# A minibinder against an archaeal Lrp/AsnC regulator

The starting design was a 94-residue minibinder that sat along a strand and a helix of its target, an Lrp/AsnC family transcriptional regulator from Archaea. All structures and binding outcomes described here were predicted, and none was measured.

Target sequence: MNESITAYVLIKTEVGKTDFVLKDILDIPKVSKGTMVTGDYDIVVEIVSDSVDDILSTVAQEIRQIRDVTETKTLIGTKLPSYSPRGNL

Starting binder: SPLAEMEDREDKQGRLVLTFRFKGKDPVEAKQKFIRFLQLLGPGYEIPDSARSRAFLQAFIKQKKYPNLELLEIRETPNAIIAKFRFRKPGESQ

The binder's first strand paired with the target's strand, making backbone hydrogen bonds from L3 and A4 to target I76 and from M6 to target T74. Binder M6, L18, F20 and L69 gathered around L56 on the target's helix, while F37, L40 and L41, in the binder's first helix, covered target V52. Salt bridges joined binder E5 to target K73, binder D8 and E10 to target R64, and binder R36 to target E3.

Each candidate was made from, and compared with, the best design so far, called the parent. Residues below are the binder's unless identified as the target's.

## Around the target's helix

The first candidate combined R36→K with F87→N, and predicted binding was weaker. The lysine preserved the salt bridge to target E3. In the fourth strand, however, F87 had lain against target S57, A60 and Q61, whereas asparagine only grazed the alanine. Losing that broad aromatic surface was the likelier cause.

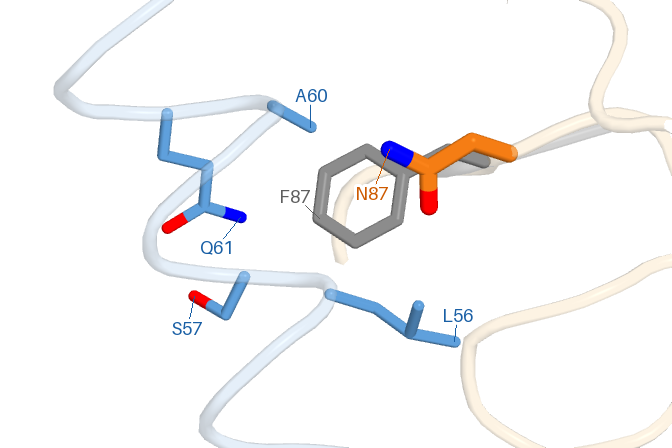
F87→N beside target L56, S57, A60 and Q61, with the old side chain gray, the new one orange and target residues blue. Throughout, dashed lines are the polar contacts of just the one model drawn; the text follows the consensus of the predictions, so the two can differ.

With L40→Y and N68→R, the modelled interaction was essentially unchanged, and the parent stayed. Tyrosine still rested on target I5 and V52 but lacked leucine's backbone hydrogen bond to the latter. The loop arginine added a salt bridge to target D53 and a hydrogen bond to target S57, so gains and losses may have cancelled.

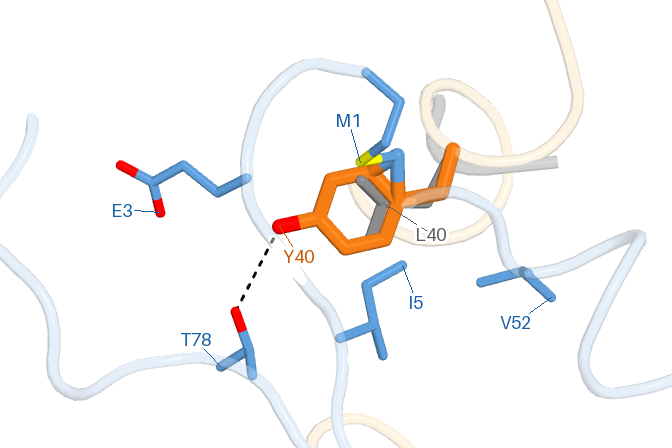
L40→Y with target E3, I5, V52 and T78.

The candidate carrying S1→T and F20→Q was predicted to bind worse. The terminal threonine hardly reached the target. In the second strand, glutamine gave up most of phenylalanine's contact with target L56, which L69 also left. A polar amide was probably a poor cover for that leucine.

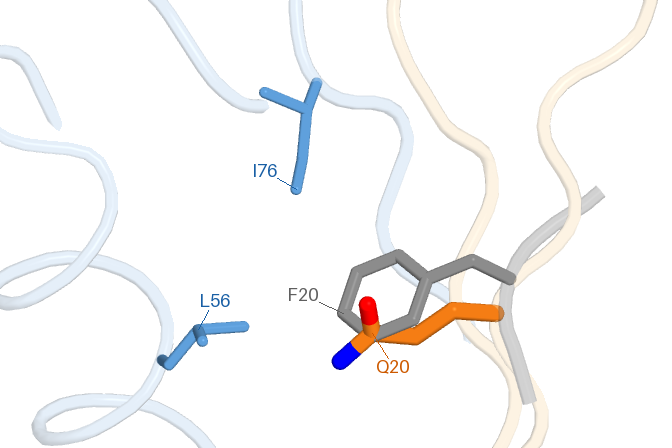
F20→Q near target L56 and I76.

## Along the first strand

When L3→T was paired with A4→Y, predicted binding was much weaker. Both original residues had held target I76 through backbone hydrogen bonds and packing, but the candidate could not be placed reliably. Tyrosine may have crowded the paired strands, or threonine may have offered too little nonpolar surface.

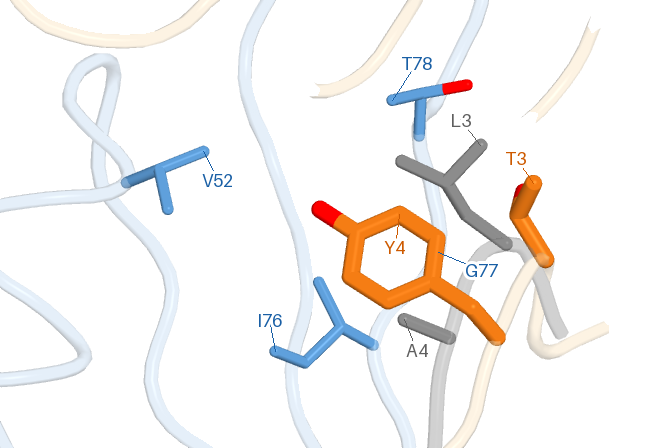
L3→T and A4→Y with target V52, I76, G77 and T78.

Together, L3→F and D8→T were computed to be unfavorable. Phenylalanine kept leucine's contacts and also reached target G77. Threonine hydrogen-bonded to target R64 and T72, but the salt bridges from D8 and E10 to that arginine were gone. The cost may have arisen there, although neither swap was tested alone.

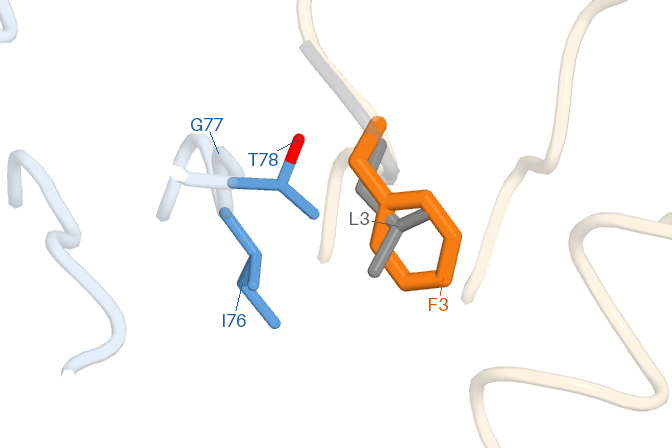
L3→F alongside target I76, G77 and T78.

With E10→R and F37→I, the modelled interface improved, and this candidate became the parent. R10 traded a salt bridge with target R64 for a hydrogen bond to its backbone, despite bringing like charges together. I37 kept the helix against target V52. Elsewhere, D8 gained a backbone hydrogen bond with target T72 and M6 reached target V59, suggesting that fuller strand pairing outweighed the repulsion.

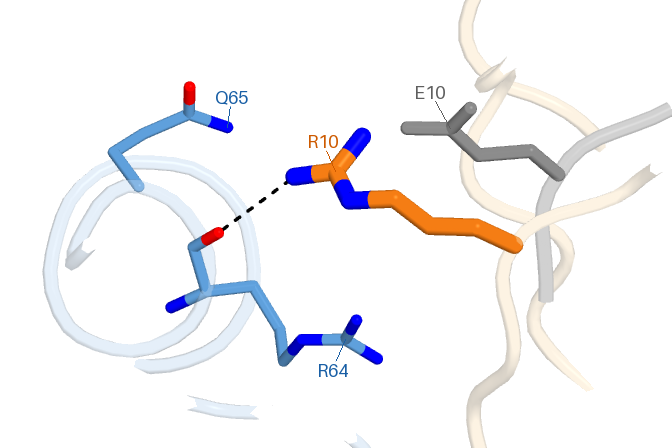
E10→R near target R64 and Q65.

Next came E7→Y and D8→S, which made predicted binding stronger and were carried forward. Tyrosine lay against target K73 without glutamate's salt bridge. Serine likewise gave up the salt bridge to target R64, but hydrogen-bonded to it, including through its own backbone, and stayed bonded to target T72. Close polar fit seemed to matter more here than opposite charge.

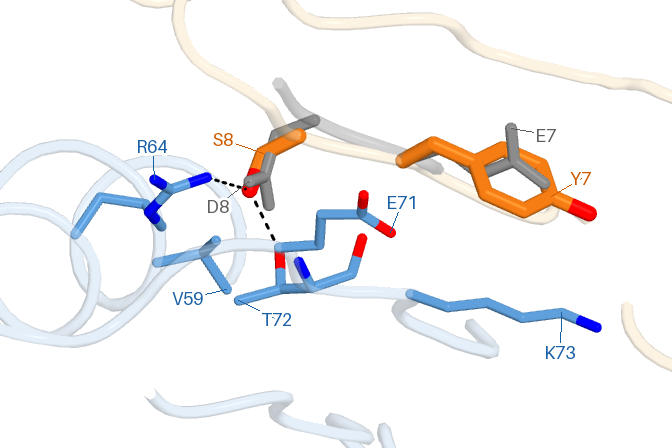
E7→Y and D8→S with target R64, E71, T72 and K73.

## The first helix, its neighboring loops and the strand ends

The modelled interaction got stronger with L41→F and Y66→F, and both entered the parent. Where leucine had simply touched target V52, F41 packed against target V52 and D53 and made backbone hydrogen bonds with them. In the loop, F66 lost tyrosine's hydrogen bond to target D53 but extended its packing to target S57, while K65 gained a salt bridge to target D54. The pair apparently seated the binder more snugly at the start of the target's helix.

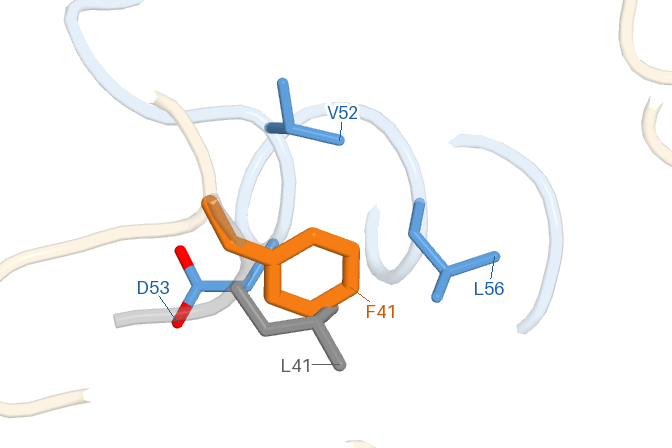
L41→F beside target V52, D53 and L56.

A candidate with A4→R and R10→Y was predicted to bind far worse. In the parent, A4 had sat against target I76 and R10 had bonded to the backbone of target R64. No dependable arrangement emerged to show what replaced these contacts. As with the earlier tyrosine, bulk at position 4 was a plausible cause.

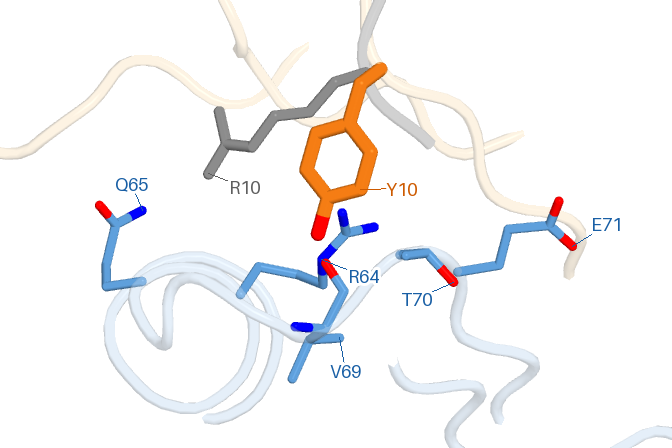
R10→Y laid onto the parent's pose, near target R64, Q65, V69, T70 and E71.

After Q32→N and L40→A in the first helix, the modelled interface deteriorated sharply, leaving the binder's position uncertain. Q32 had made no lasting contact, whereas L40 had covered target I5 and bonded to the backbone of target V52. Since tyrosine had been tolerated at position 40, alanine was probably too small.

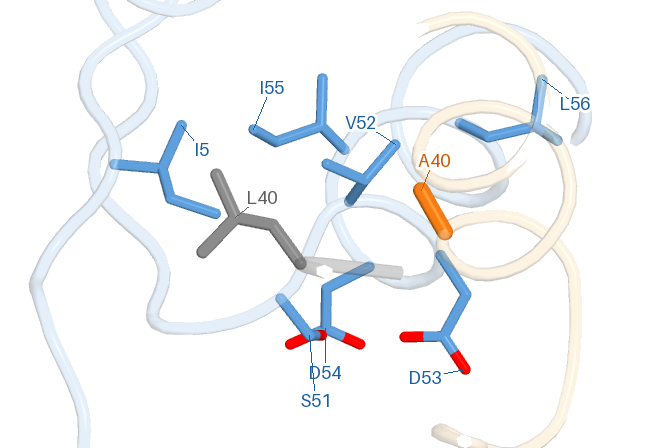
L40→A superimposed on the parent's pose, with target I5, S51, V52 and D53.

Predicted binding was weaker with Q32→Y and G42→T. Position 32 stayed out of contact, and threonine lost the loop glycine's faint touch on target S51 and D53. Nearby, I37 came away from target V52 and I76, and L40 lost its backbone hydrogen bond. Glycine may have allowed a turn after the helix that branched threonine resisted.

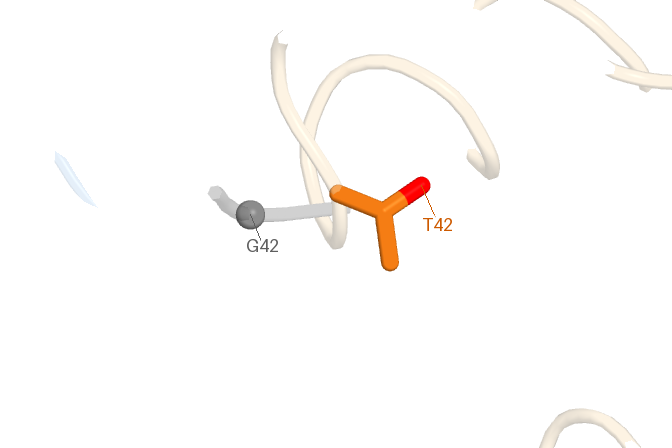
G42→T, with the parent laid onto the new pose and no target residue near enough to draw.

The combination of A4→K and L16→I was computed to be highly unfavorable. With no trustworthy placement, the fate of A4's contact with target I76, and of L16's with target A60 and R64, was unknown. Each larger residue at position 4 had now accompanied a severe loss, suggesting limited room, though always alongside another swap.

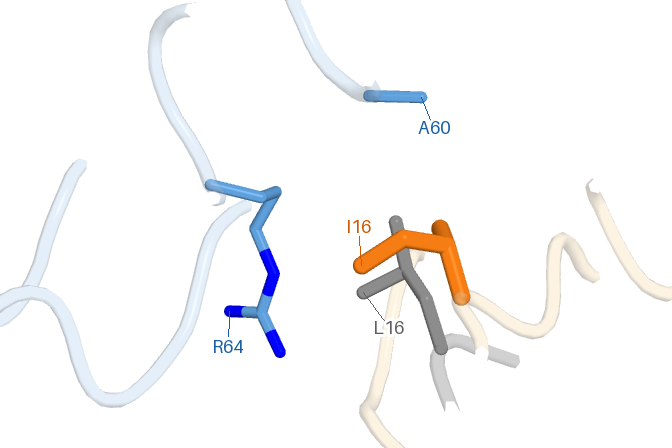
L16→I with target A60 and R64.

With P2→D and Y45→H, the modelled interaction got weaker. Proline had rested on target L75, whereas aspartate only brushed target I76 and G77. Histidine lost the loop tyrosine's hydrogen bond and packing with target D53, and F41's backbone bonds to the target also disappeared. Either site could have explained this result.

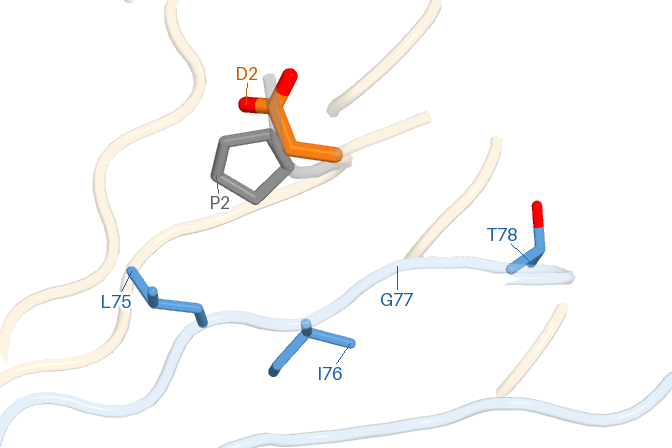
P2→D near target L75, I76, G77 and T78.

Introducing R10→K and F41→P left predicted binding weaker. Lysine lacked arginine's bond to the backbone of target R64. Proline lost the hold on target V52 and D53, and neighboring L40 let go of target I5 and V52. Lacking both an aromatic ring and an amide hydrogen, proline plausibly removed packing and distorted the helix end.

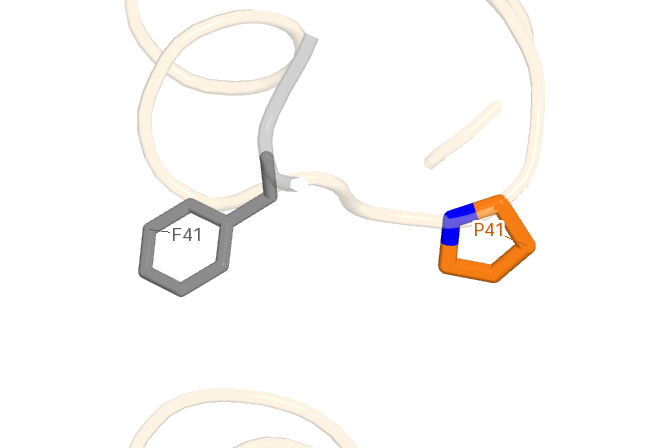
F41→P, with the parent overlaid on the new pose and no target residue within drawing range.

The candidate bearing S8→H and F41→K was predicted to bind much worse, and no reliable complex emerged. Histidine may have been too large for serine's place by target R64 and T72, while lysine was probably a poor substitute for a ring against target V52. Their effects could not be separated.

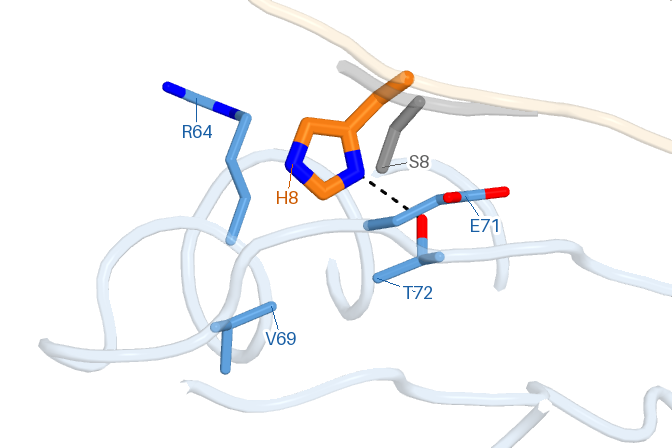
S8→H with target R64, V69, E71 and T72.

## The outer loops and the central strands

The modelled interface deteriorated greatly with L16→A and K65→M. In the second strand, alanine retained only a trace of leucine's packing on target A60 and R64, and S8 lost part of its hydrogen bonding nearby. Methionine gave up lysine's contact with target D53 and its salt bridge to target D54. Lost packing and lost charge pairing may both have contributed.

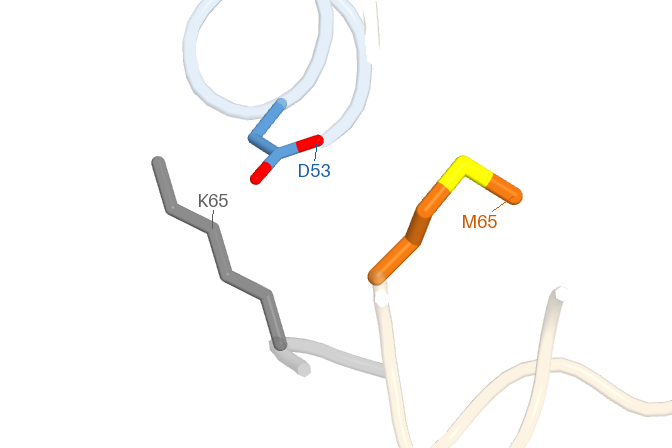
K65→M near target D53, with the parent laid onto the new pose.

Predicted binding stayed about level with the loop swaps K25→H and K64→R, which were not kept. Histidine lost a marginal contact with target N88. The new arginine formed a salt bridge to target D53, where lysine had made no steady contact, but losses at A4, L18 and F41 may have offset it.

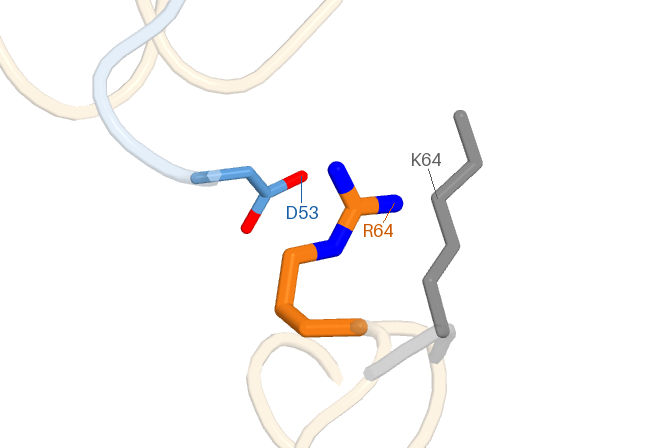
Binder K64→R beside target D53.

Pairing Y45→H with I61→V left the modelled interaction much the same, and the parent was retained. Histidine again lost the contact with target D53, and F41 its backbone bonds. In the second helix, valine lost isoleucine's slight touch on target L56. New packing by L40 and F41 may have compensated. This tolerance of Y45→H pointed to P2→D as the likelier cause of the earlier decline.

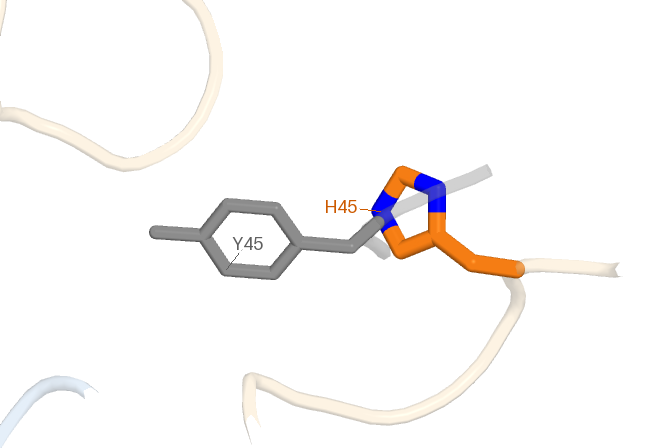
Y45→H, with the parent superimposed on the new pose and no target residue close enough to show.

With M6→L and Y7→P, predicted binding was far weaker. Leucine kept methionine's contacts with target T74 but no longer reached target L56 or V59. Proline scarcely met target K73, where tyrosine had packed, and S8 lost some of its contacts. Shorter reach and proline's poor fit in a strand were both plausible causes.

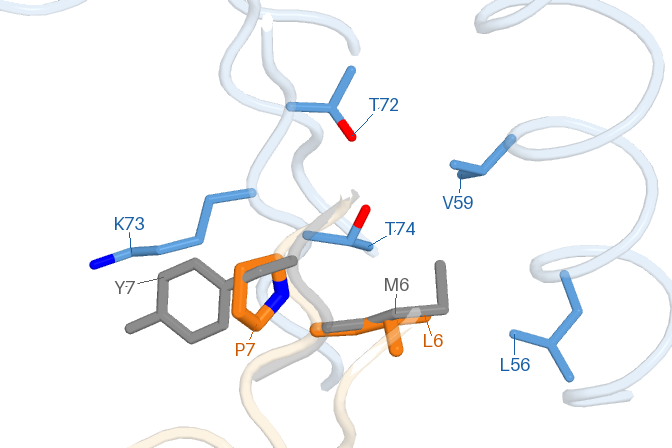
M6→L and Y7→P with target L56, V59, T72, K73 and T74.

## The interface as a whole

The best design carried E7→Y, D8→S, E10→R, F37→I, L41→F and Y66→F. It was predicted to bind far better than the starting design, and its interface was modelled with confidence.

Final binder: SPLAEMYSRRDKQGRLVLTFRFKGKDPVEAKQKFIRILQLFGPGYEIPDSARSRAFLQAFIKQKKFPNLELLEIRETPNAIIAKFRFRKPGESQ

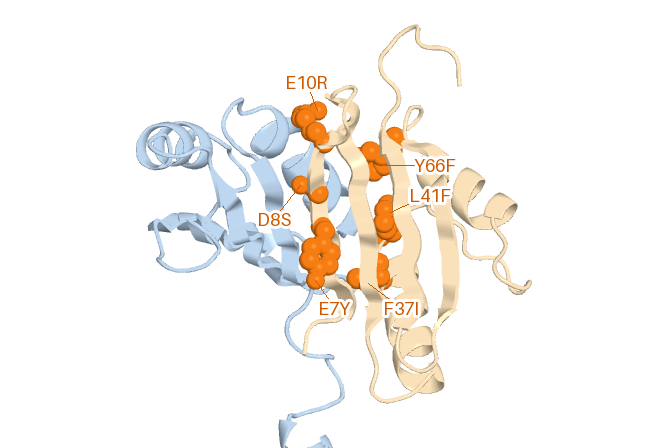
The final complex, with the target pale blue, the binder pale orange and side chains that differ from the start as orange spheres.

Because swaps came in pairs, the preferences of single positions remained inferences. The predictions favored a binder strand paired with the target from T72 to I76, with a small alanine at position 4, a long methionine at 6 reaching target L56 and V59, and tyrosine at 7 against target K73. Near target R64, they preferred hydrogen bonding from serine at 8 and arginine at 10 to the original acidic residues.

Against the target's helix, the predictions favored substantial nonpolar side chains: leucine at 16, isoleucine at 37, leucine or tyrosine at 40, and phenylalanine at 20, 41, 66 and 87. Lysine at 65 suited target D54, but candidates adding a salt bridge to target D53 brought no net predicted gain.

The changes to avoid, as modelled, were bulk at 4 or 8, trimming 16 or 40 to alanine, polar replacements for the contacting phenylalanines, and proline at 7 or 41. More tentatively, the predictions also favored leaving P2 and G42 in place.